# Changing a minibinder against Helicobacter pylori thiol peroxidase

The target was thiol peroxidase from Helicobacter pylori.

Target sequence: MQKVTFKEETYQLEGKALKVGDKAPDVKLVNGDLQEVNLLKQGVRFQVVSALPSLTGSVCLLQAKHFNEQAGKLPSVSFSVISMDLPFSQGQICGAEGIKDLRILSDFRYKAFGENYGVLLGKGSLQGLLARSVFVLDDKGVVIYKEIVQNILEEPNYEALLKVLK

Starting binder sequence: SNEFYSEAEWRVYDKVHELVPRYMGKEMGREEIIREIERMLAREKSPKVREYLINALIVIRRQ

This is the structural model for those sequences.
């Protein structure tokens, strides 16, 4: 079972682990207007699909701002950020920080992303939130890159991610 | 509390987390959820939580 850390806590990840080569499952998520949307997009070269614990955290916000900048430079790549935050909280934070080039989606209603991507945090102070993770899907929805960030307080490997998107 | 939410914030967010699915599933009417959020806002002193509740009202009232 895959594990991650947060301060003095170690978390077991729950759900169905997804690996490189798998066809990524589509799931229903909720956007800032309380509309249910499908995660998977068609007609893009790559999809970057990244979960994180909460946009209220400073590291999560740094990640989202970095992805927002990259999304502006890569029009053939869709960037989605998923958290368990309620859509109103996501909207509040993204509005204040000028994050406009990402899809910001909530897994709060069905919890299907955490379950089907295997990134749901188990027992601990962050139980029920999503581990910091990055998946890249090709134009057929196949996983071609996966990172589970081992220390939740660290940002993902942006250099490795960008190499995949070339 | 944790790095992401204080105990007081969790309590409010947890309550809204219970209401919003009921509203989206049409088990709770638009005016009913607005009234519930307005009650929470009336008692709330935290600027961060007040802004969250105000934003929730804006989104729901537009629907």
């Amino acid at each position: 079972m895959q594990k991650v850390t947060f301060k003095e806590e170690t978390y077991q990840l729950e759900g169905k682990a997804l690996k490189v080569g798998d066809k990524a499952p589509d799931v229903k998520l909720v956007n800032g207007d309380l509309q249910e949307v499908n995660l998977l997009k068609q007609g893009v070269r790559f999809q970057v699909v990244s979960a994180l614990p909460s946009l209220t955290g400073s590291v999560c916000l740094l990640q989202a701002k970095h992805f927002n900048e990259q999304a502006g430079k890569l029009p053939s790549v869709s960037f989605s950020v998923i958290s368990m935050d309620l859509p109103f909280s996501q909207g509040q934070i993204c509005g204040a920080e000028g994050i406009k080039d990402l899809r910001i989606l909530s897994d709060f209603r069905y919890k299907a992303f955490g379950e089907n991507y295997g990134v749901l945090l188990g027992k601990g102070s962050l139980q029920g939130l999503l581990a910091r993770s990055v998946f890249v899907l090709d134009d057929k929805g196949v996983v071609i890159y996966k990172e589970i960030v081992q220390n939740i307080l660290e940002e993902p490997n942006y250099e490795a991610l960008l190499k995949v998107l070339k | 509390s944790n790095e992401f939410y204080s105990e007081a914030e969790w309590r409010v967010y947890d309550k809204v987390h219970e209401l919003v699915p009921r509203y989206m599933g049409k088990e709770m009417g638009r005016e009913e959820i607005i009234r519930e959020i307005e009650r929470m806002l009336a008692r709330e002193k935290s600027p961060k939580v007040r802004e969250y509740l105000i934003n929730a009202l804006i989104v729901i009232r537009r629907q």

All structures and binding effects described here were computed, and none were measured.

## 1. Positions 24 and 25

Changing M to N at position 24 and G to E at position 25 made predicted affinity far lower than the starting design's. In the binder's first helix, M24 had rested against target V30, L34 and R109. A short polar side chain probably could not replace it, but the mutant could not be placed reliably, and either change could have been responsible. Neither was kept.

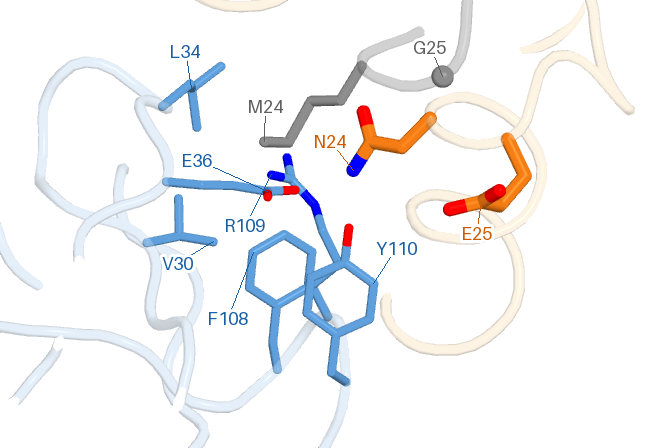
M to N at position 24 and G to E at position 25 (old side chains gray, new orange), near target V30, L34 and R109 (blue). Here and below, any dashes link polar atoms that lie close in one sampled model; the text follows the consensus of the predictions, so the two can differ.

## 2. Positions 17 and 52

With H to R at position 17 and Y to M at position 52, computed binding went up sharply, and both changes were kept. In the binder's third helix, M52 retained contact with target F88 and S89 and added L86, perhaps because a flexible hydrophobic chain fitted that patch better. Binder R17 still touched target F108, though it lost histidine's hydrogen bond and lay near the target's positive K111.

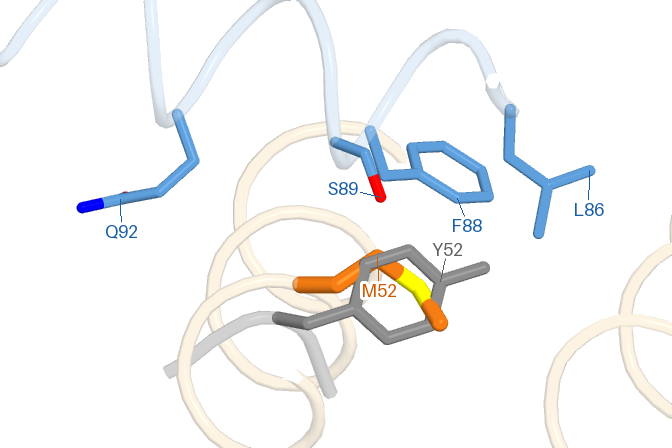
Y to M at position 52, with target L86, F88 and S89.

## 3. Positions 56 and 62

The modelled interaction got much weaker with A to T at position 56 and R to W at position 62. Binder residue 56 left target F88, and residue 62 lost its salt bridge to target D33. The binder sat differently, with its tryptophan against target F6, P53 and L126, suggesting that the old contacts had helped hold it in place. The mutant was discarded.

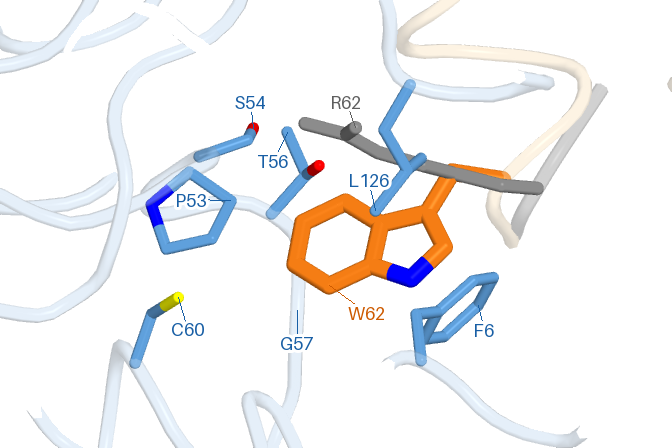
R to W at position 62, with target F6, P53 and L126 and the old binder overlaid on the new pose.

## 4. Positions 3 and 20

Predicted affinity was higher after E to P at position 3 and V to L at position 20, making this the best design so far. Binder P3 traded a salt bridge with target K7 for packing against S125 and L126. Binder L20 met target L34, F88 and F108 as valine had, and its extra carbon may have filled that hydrophobic space more fully.

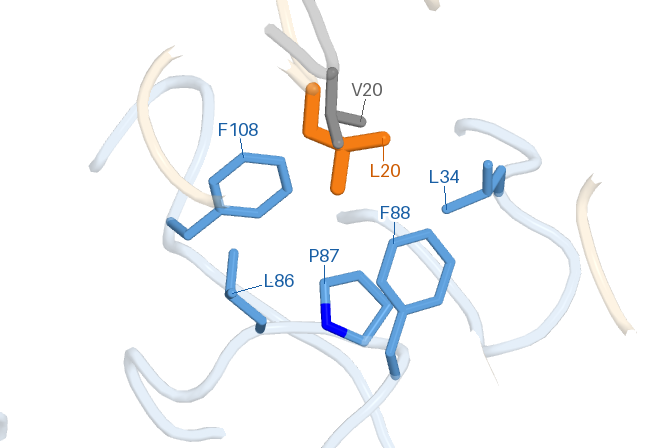
V to L at position 20, among target L34, F88 and F108.

## 5. Positions 3 and 13

Combining P to E at position 3 with Y to V at position 13 left computed binding about level, so neither was adopted. Binder E3 moved to target F6 and hydrogen-bonded to S58, while binder V13 lost tyrosine's hydrogen bond to the target's L86 backbone. Gains and losses may have cancelled.

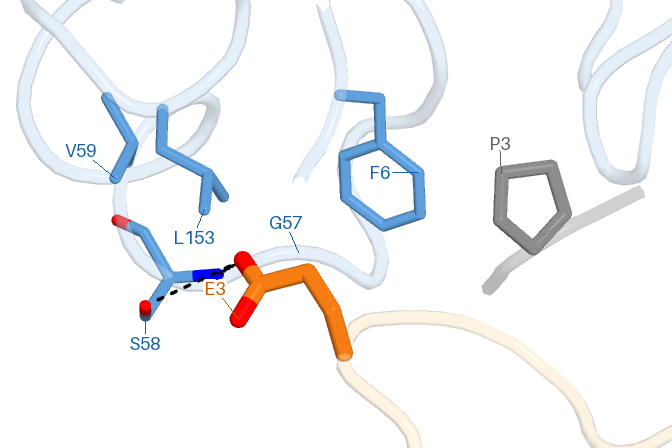
P to E at position 3, with target F6, G57 and S58 and the old binder overlaid on the new pose.

## 6. Positions 55 and 60

The predicted effect of N to Q at position 55 and I to L at position 60 was slightly positive, and both were carried forward. Binder Q55 gave up a hydrogen bond to the target's F88 backbone, instead laying its longer chain against F88, G91 and Q92. Binder L60 touched target F88 as isoleucine had.

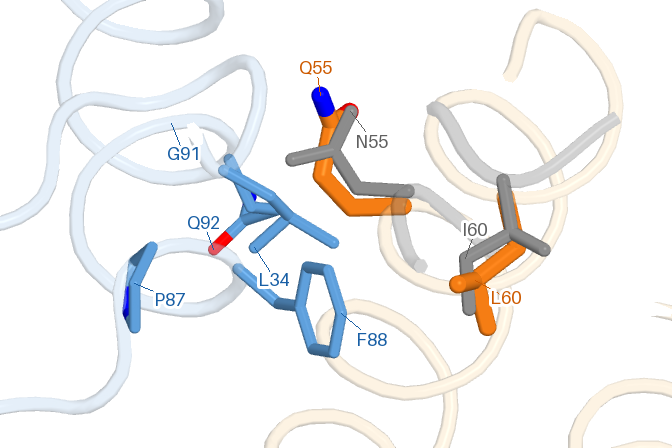
N to Q at position 55 and I to L at position 60, with target F88, G91 and Q92.

## 7. Positions 3 and 59

A mutant with P to E at position 3 and V to I at position 59 was computed to be unfavorable and was dropped. Here binder E3 only grazed target S125, and binder I59 kept target L34 and F88 but lost D33. Losing proline's packing without replacement plausibly contributed.

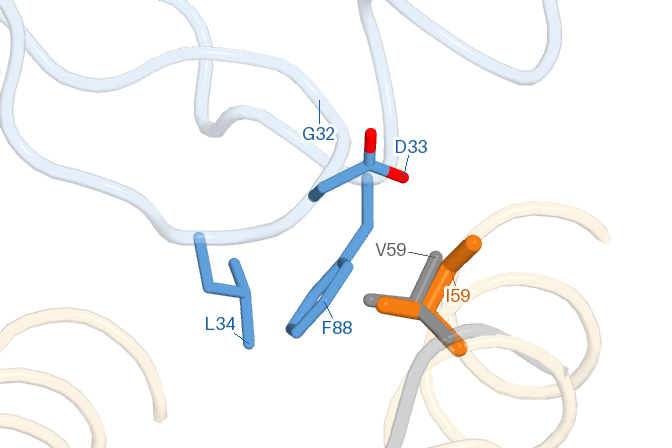
V to I at position 59, with target D33, L34 and F88.

## 8. Positions 3 and 56

Computed binding went down slightly with P to T at position 3 and A to L at position 56, and neither was retained. Binder T3 exchanged packing against target S125 and L126 for a hydrogen bond to K7. Binder L56 still met target F88, but its added bulk found no new partner.

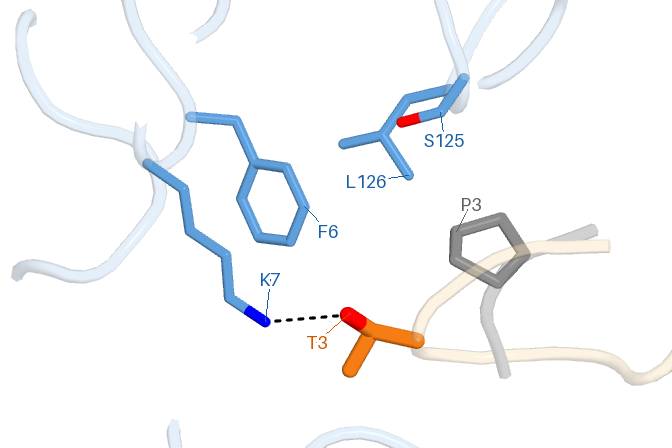
P to T at position 3, with target K7, S125 and L126.

## 9. Positions 13 and 51

Changing Y to V at position 13 and E to G at position 51 made the modelled interaction slightly stronger, giving a new best design so far. The smaller residues lost hydrogen bonds to target L86 and Q92, respectively, while binder R17 gained one to the target's M84 backbone. These contacts did not clearly explain the gain.

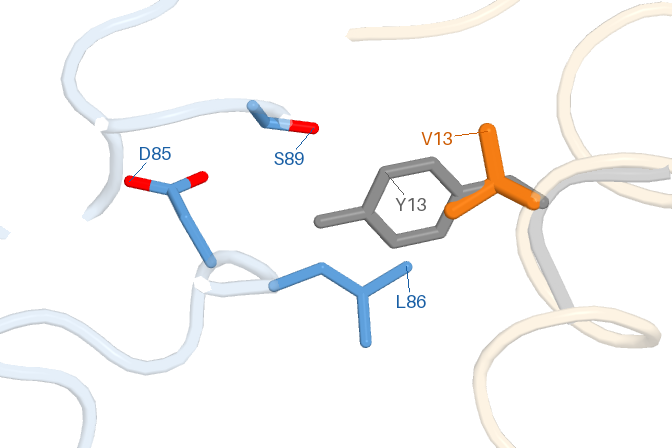
Y to V at position 13, with target D85, L86 and S89.

## 10. Positions 21 and 54

With P to L at position 21 and I to E at position 54, predicted affinity was essentially unchanged, and the mutant was set aside. Binder L21 reached target R109 as well as F108, but binder M52 lost target L86. Position 54 had no lasting contact with the target in either form.

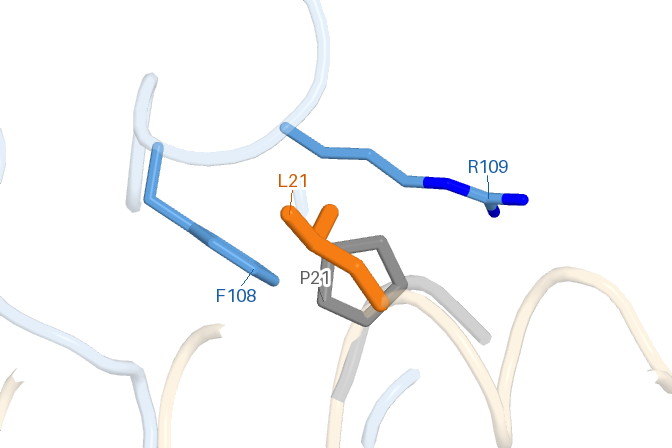
P to L at position 21, with target F108 and R109.

## 11. Positions 14, 21, 26 and 33

This mutant combined D to V at position 14, P to L at position 21, K to G at position 26 and I to F at position 33. Its predicted effect was slightly positive, and all four were kept. Binder L21 again added target R109, while binder F33 reached from the second helix to target F88, which binder L60 no longer touched. Positions 14 and 26 stayed off the interface. The new aromatic contact may have helped, though it was not tested alone.

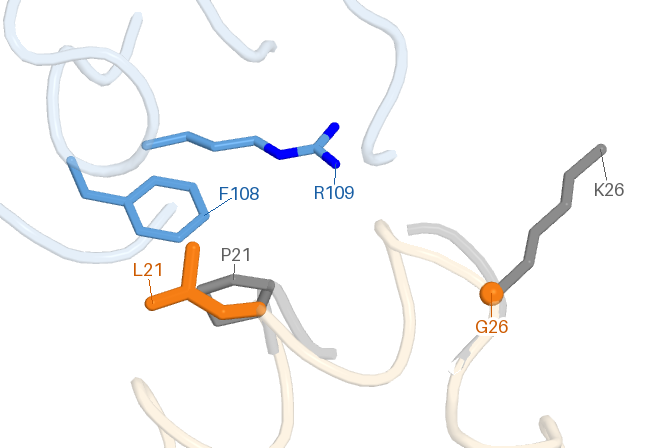
P to L at position 21 and K to G at position 26, with target F108 and R109.

## 12. Positions 2 and 5

Predicted affinity was lower with N to L at position 2 and Y to T at position 5, so both were dropped. Binder L2 settled against target L129, and binder T5 only brushed target T56. Meanwhile binder F4 lost target L126 and L129, suggesting that the changes disturbed the loop's existing fit.

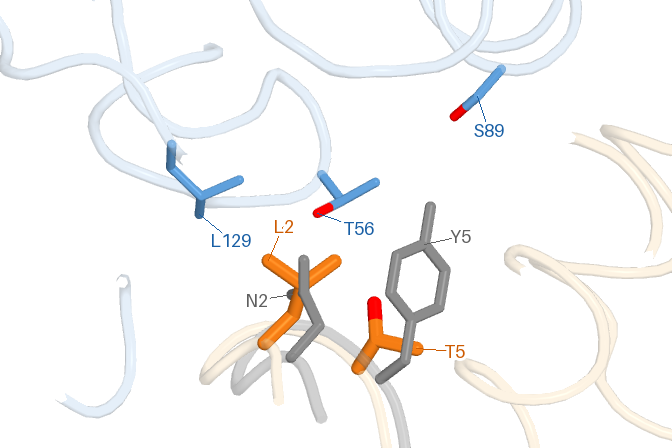
N to L at position 2 and Y to T at position 5, with target T56, S89 and L129.

## 13. Positions 2, 17, 24 and 63

Together, N to F at position 2, R to V at position 17, M to I at position 24 and Q to R at position 63 were computed to be strongly unfavorable. Binder V17 lost the hydrogen bond to the target's F108 backbone, and binder I24 lost target V30 and a backbone hydrogen bond to R109. Both branch near the backbone and may have lacked the necessary reach. Binder F2 found no steady partner, while binder R63 preserved the bond to target D33. None was kept.

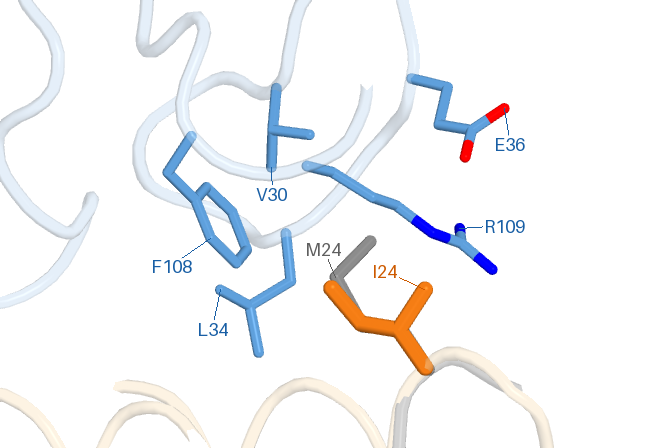
M to I at position 24, with target V30, F108 and R109.

## 14. Positions 4 and 48

The modelled interaction got weaker with F to Q at position 4 and K to L at position 48, and the mutant was discarded. Binder F4 had spread across target P53, S54, T56, G57, L126 and L129. Glutamine reached only T56 and G57, and its hydrogen bond to T56 probably could not replace the ring's broad packing. Binder residue 48 also lost target T56.

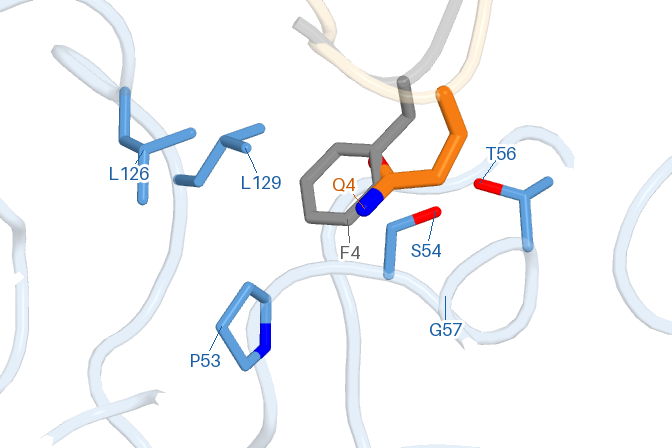
F to Q at position 4, with target P53, T56, L126 and L129.

## 15. Positions 55 and 59

After Q to N at position 55 and V to I at position 59, computed binding stayed about the same, and the best design so far stood. Binder N55 regained its hydrogen bond to the target's F88 backbone at the cost of some packing. Binder I59 preserved the hydrophobic contacts with target L34 and F88, consistent with a conservative exchange.

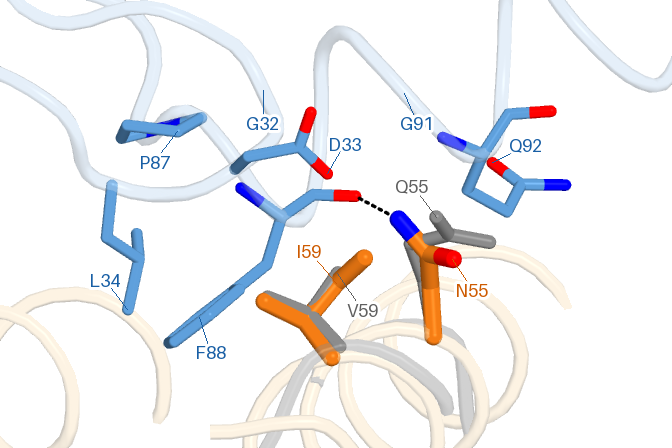
Q to N at position 55 and V to I at position 59, with target L34, F88 and Q92.

## 16. Positions 25 and 59

The predicted effect of G to D at position 25 and V to Q at position 59 was negative, so neither was adopted. Binder D25 formed a salt bridge with target R109, and binder Q59 hydrogen-bonded to the target backbone at G32 and D33. However, binder R62 and Q63 both lost their bonds to target D33. Polar groups must shed water to pair, so the new bonds may have yielded too little to compensate.

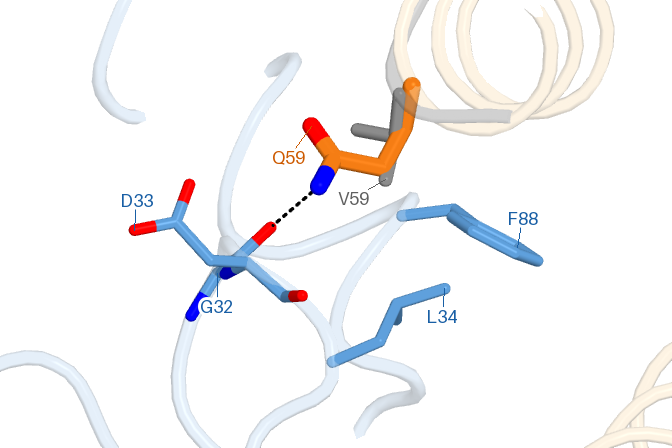
V to Q at position 59, with target G32, D33, L34 and F88.

## 17. Positions 2 and 17

With N to Y at position 2 and R to W at position 17, predicted affinity was slightly lower, and neither change was kept. Binder Y2 rested against target L129. Binder W17 covered target M84, L86 and F108 but lacked arginine's hydrogen bond, and binder R62 lost its salt bridge. Those losses may have outweighed the added packing.

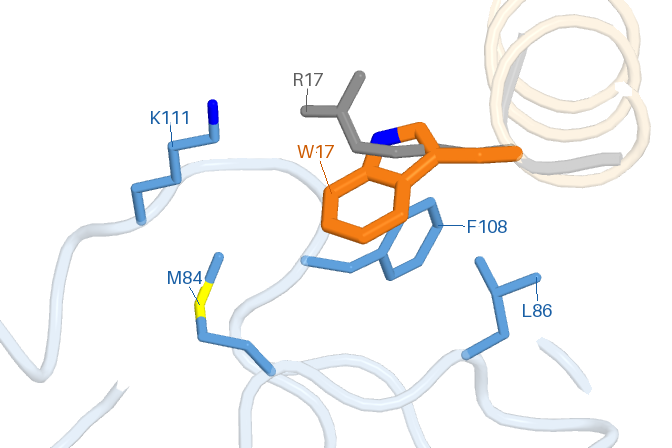
R to W at position 17, with target M84, L86, F108 and K111.

## The final design and what the predictions favored

Mutant 11 was the best overall, with far higher predicted affinity than the start. It also carried the changes from mutants 2, 4, 6 and 9.

Final binder sequence: SNPFYSEAEWRVVVKVRELLLRYMGGEMGREEFIREIERMLAREKSPKVRGMLIQALIVLRRQ

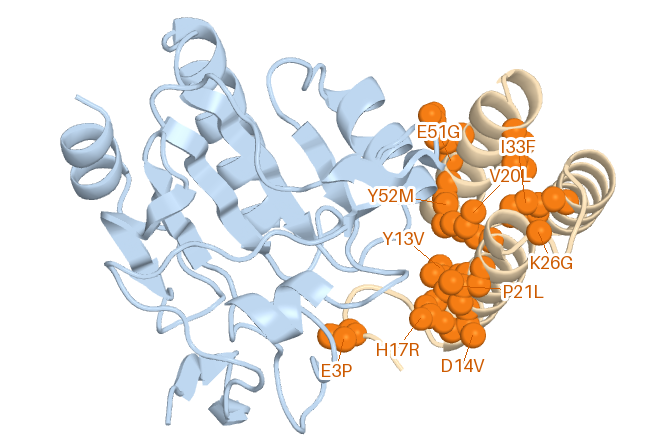
The final complex, with the target pale blue, the binder pale orange and side chains differing from the start as orange spheres.

The predictions favored hydrophobic cover for target L34, L86, F88 and F108. The binder supplied it with aliphatic V16, L20, L21 and V59, flexible M52, small A56 and aromatic F33, while its long M24 reached target V30 and R109. In the binder's opening loop, they favored proline at position 3 and an aromatic ring at position 4, both against target L126. Polar links came from binder R17 to the target's F108 backbone, and from binder R62 and Q63 to target D33.

Because changes always came in groups, individual preferences remained inferences. The predictions argued against polar replacements for binder F4, M24 or V59, short branched residues at positions 17 and 24, acidic residues at position 25, and replacing A56 and R62 together. They generally did not favor adding a hydrogen bond or a larger side chain at the expense of these established contacts.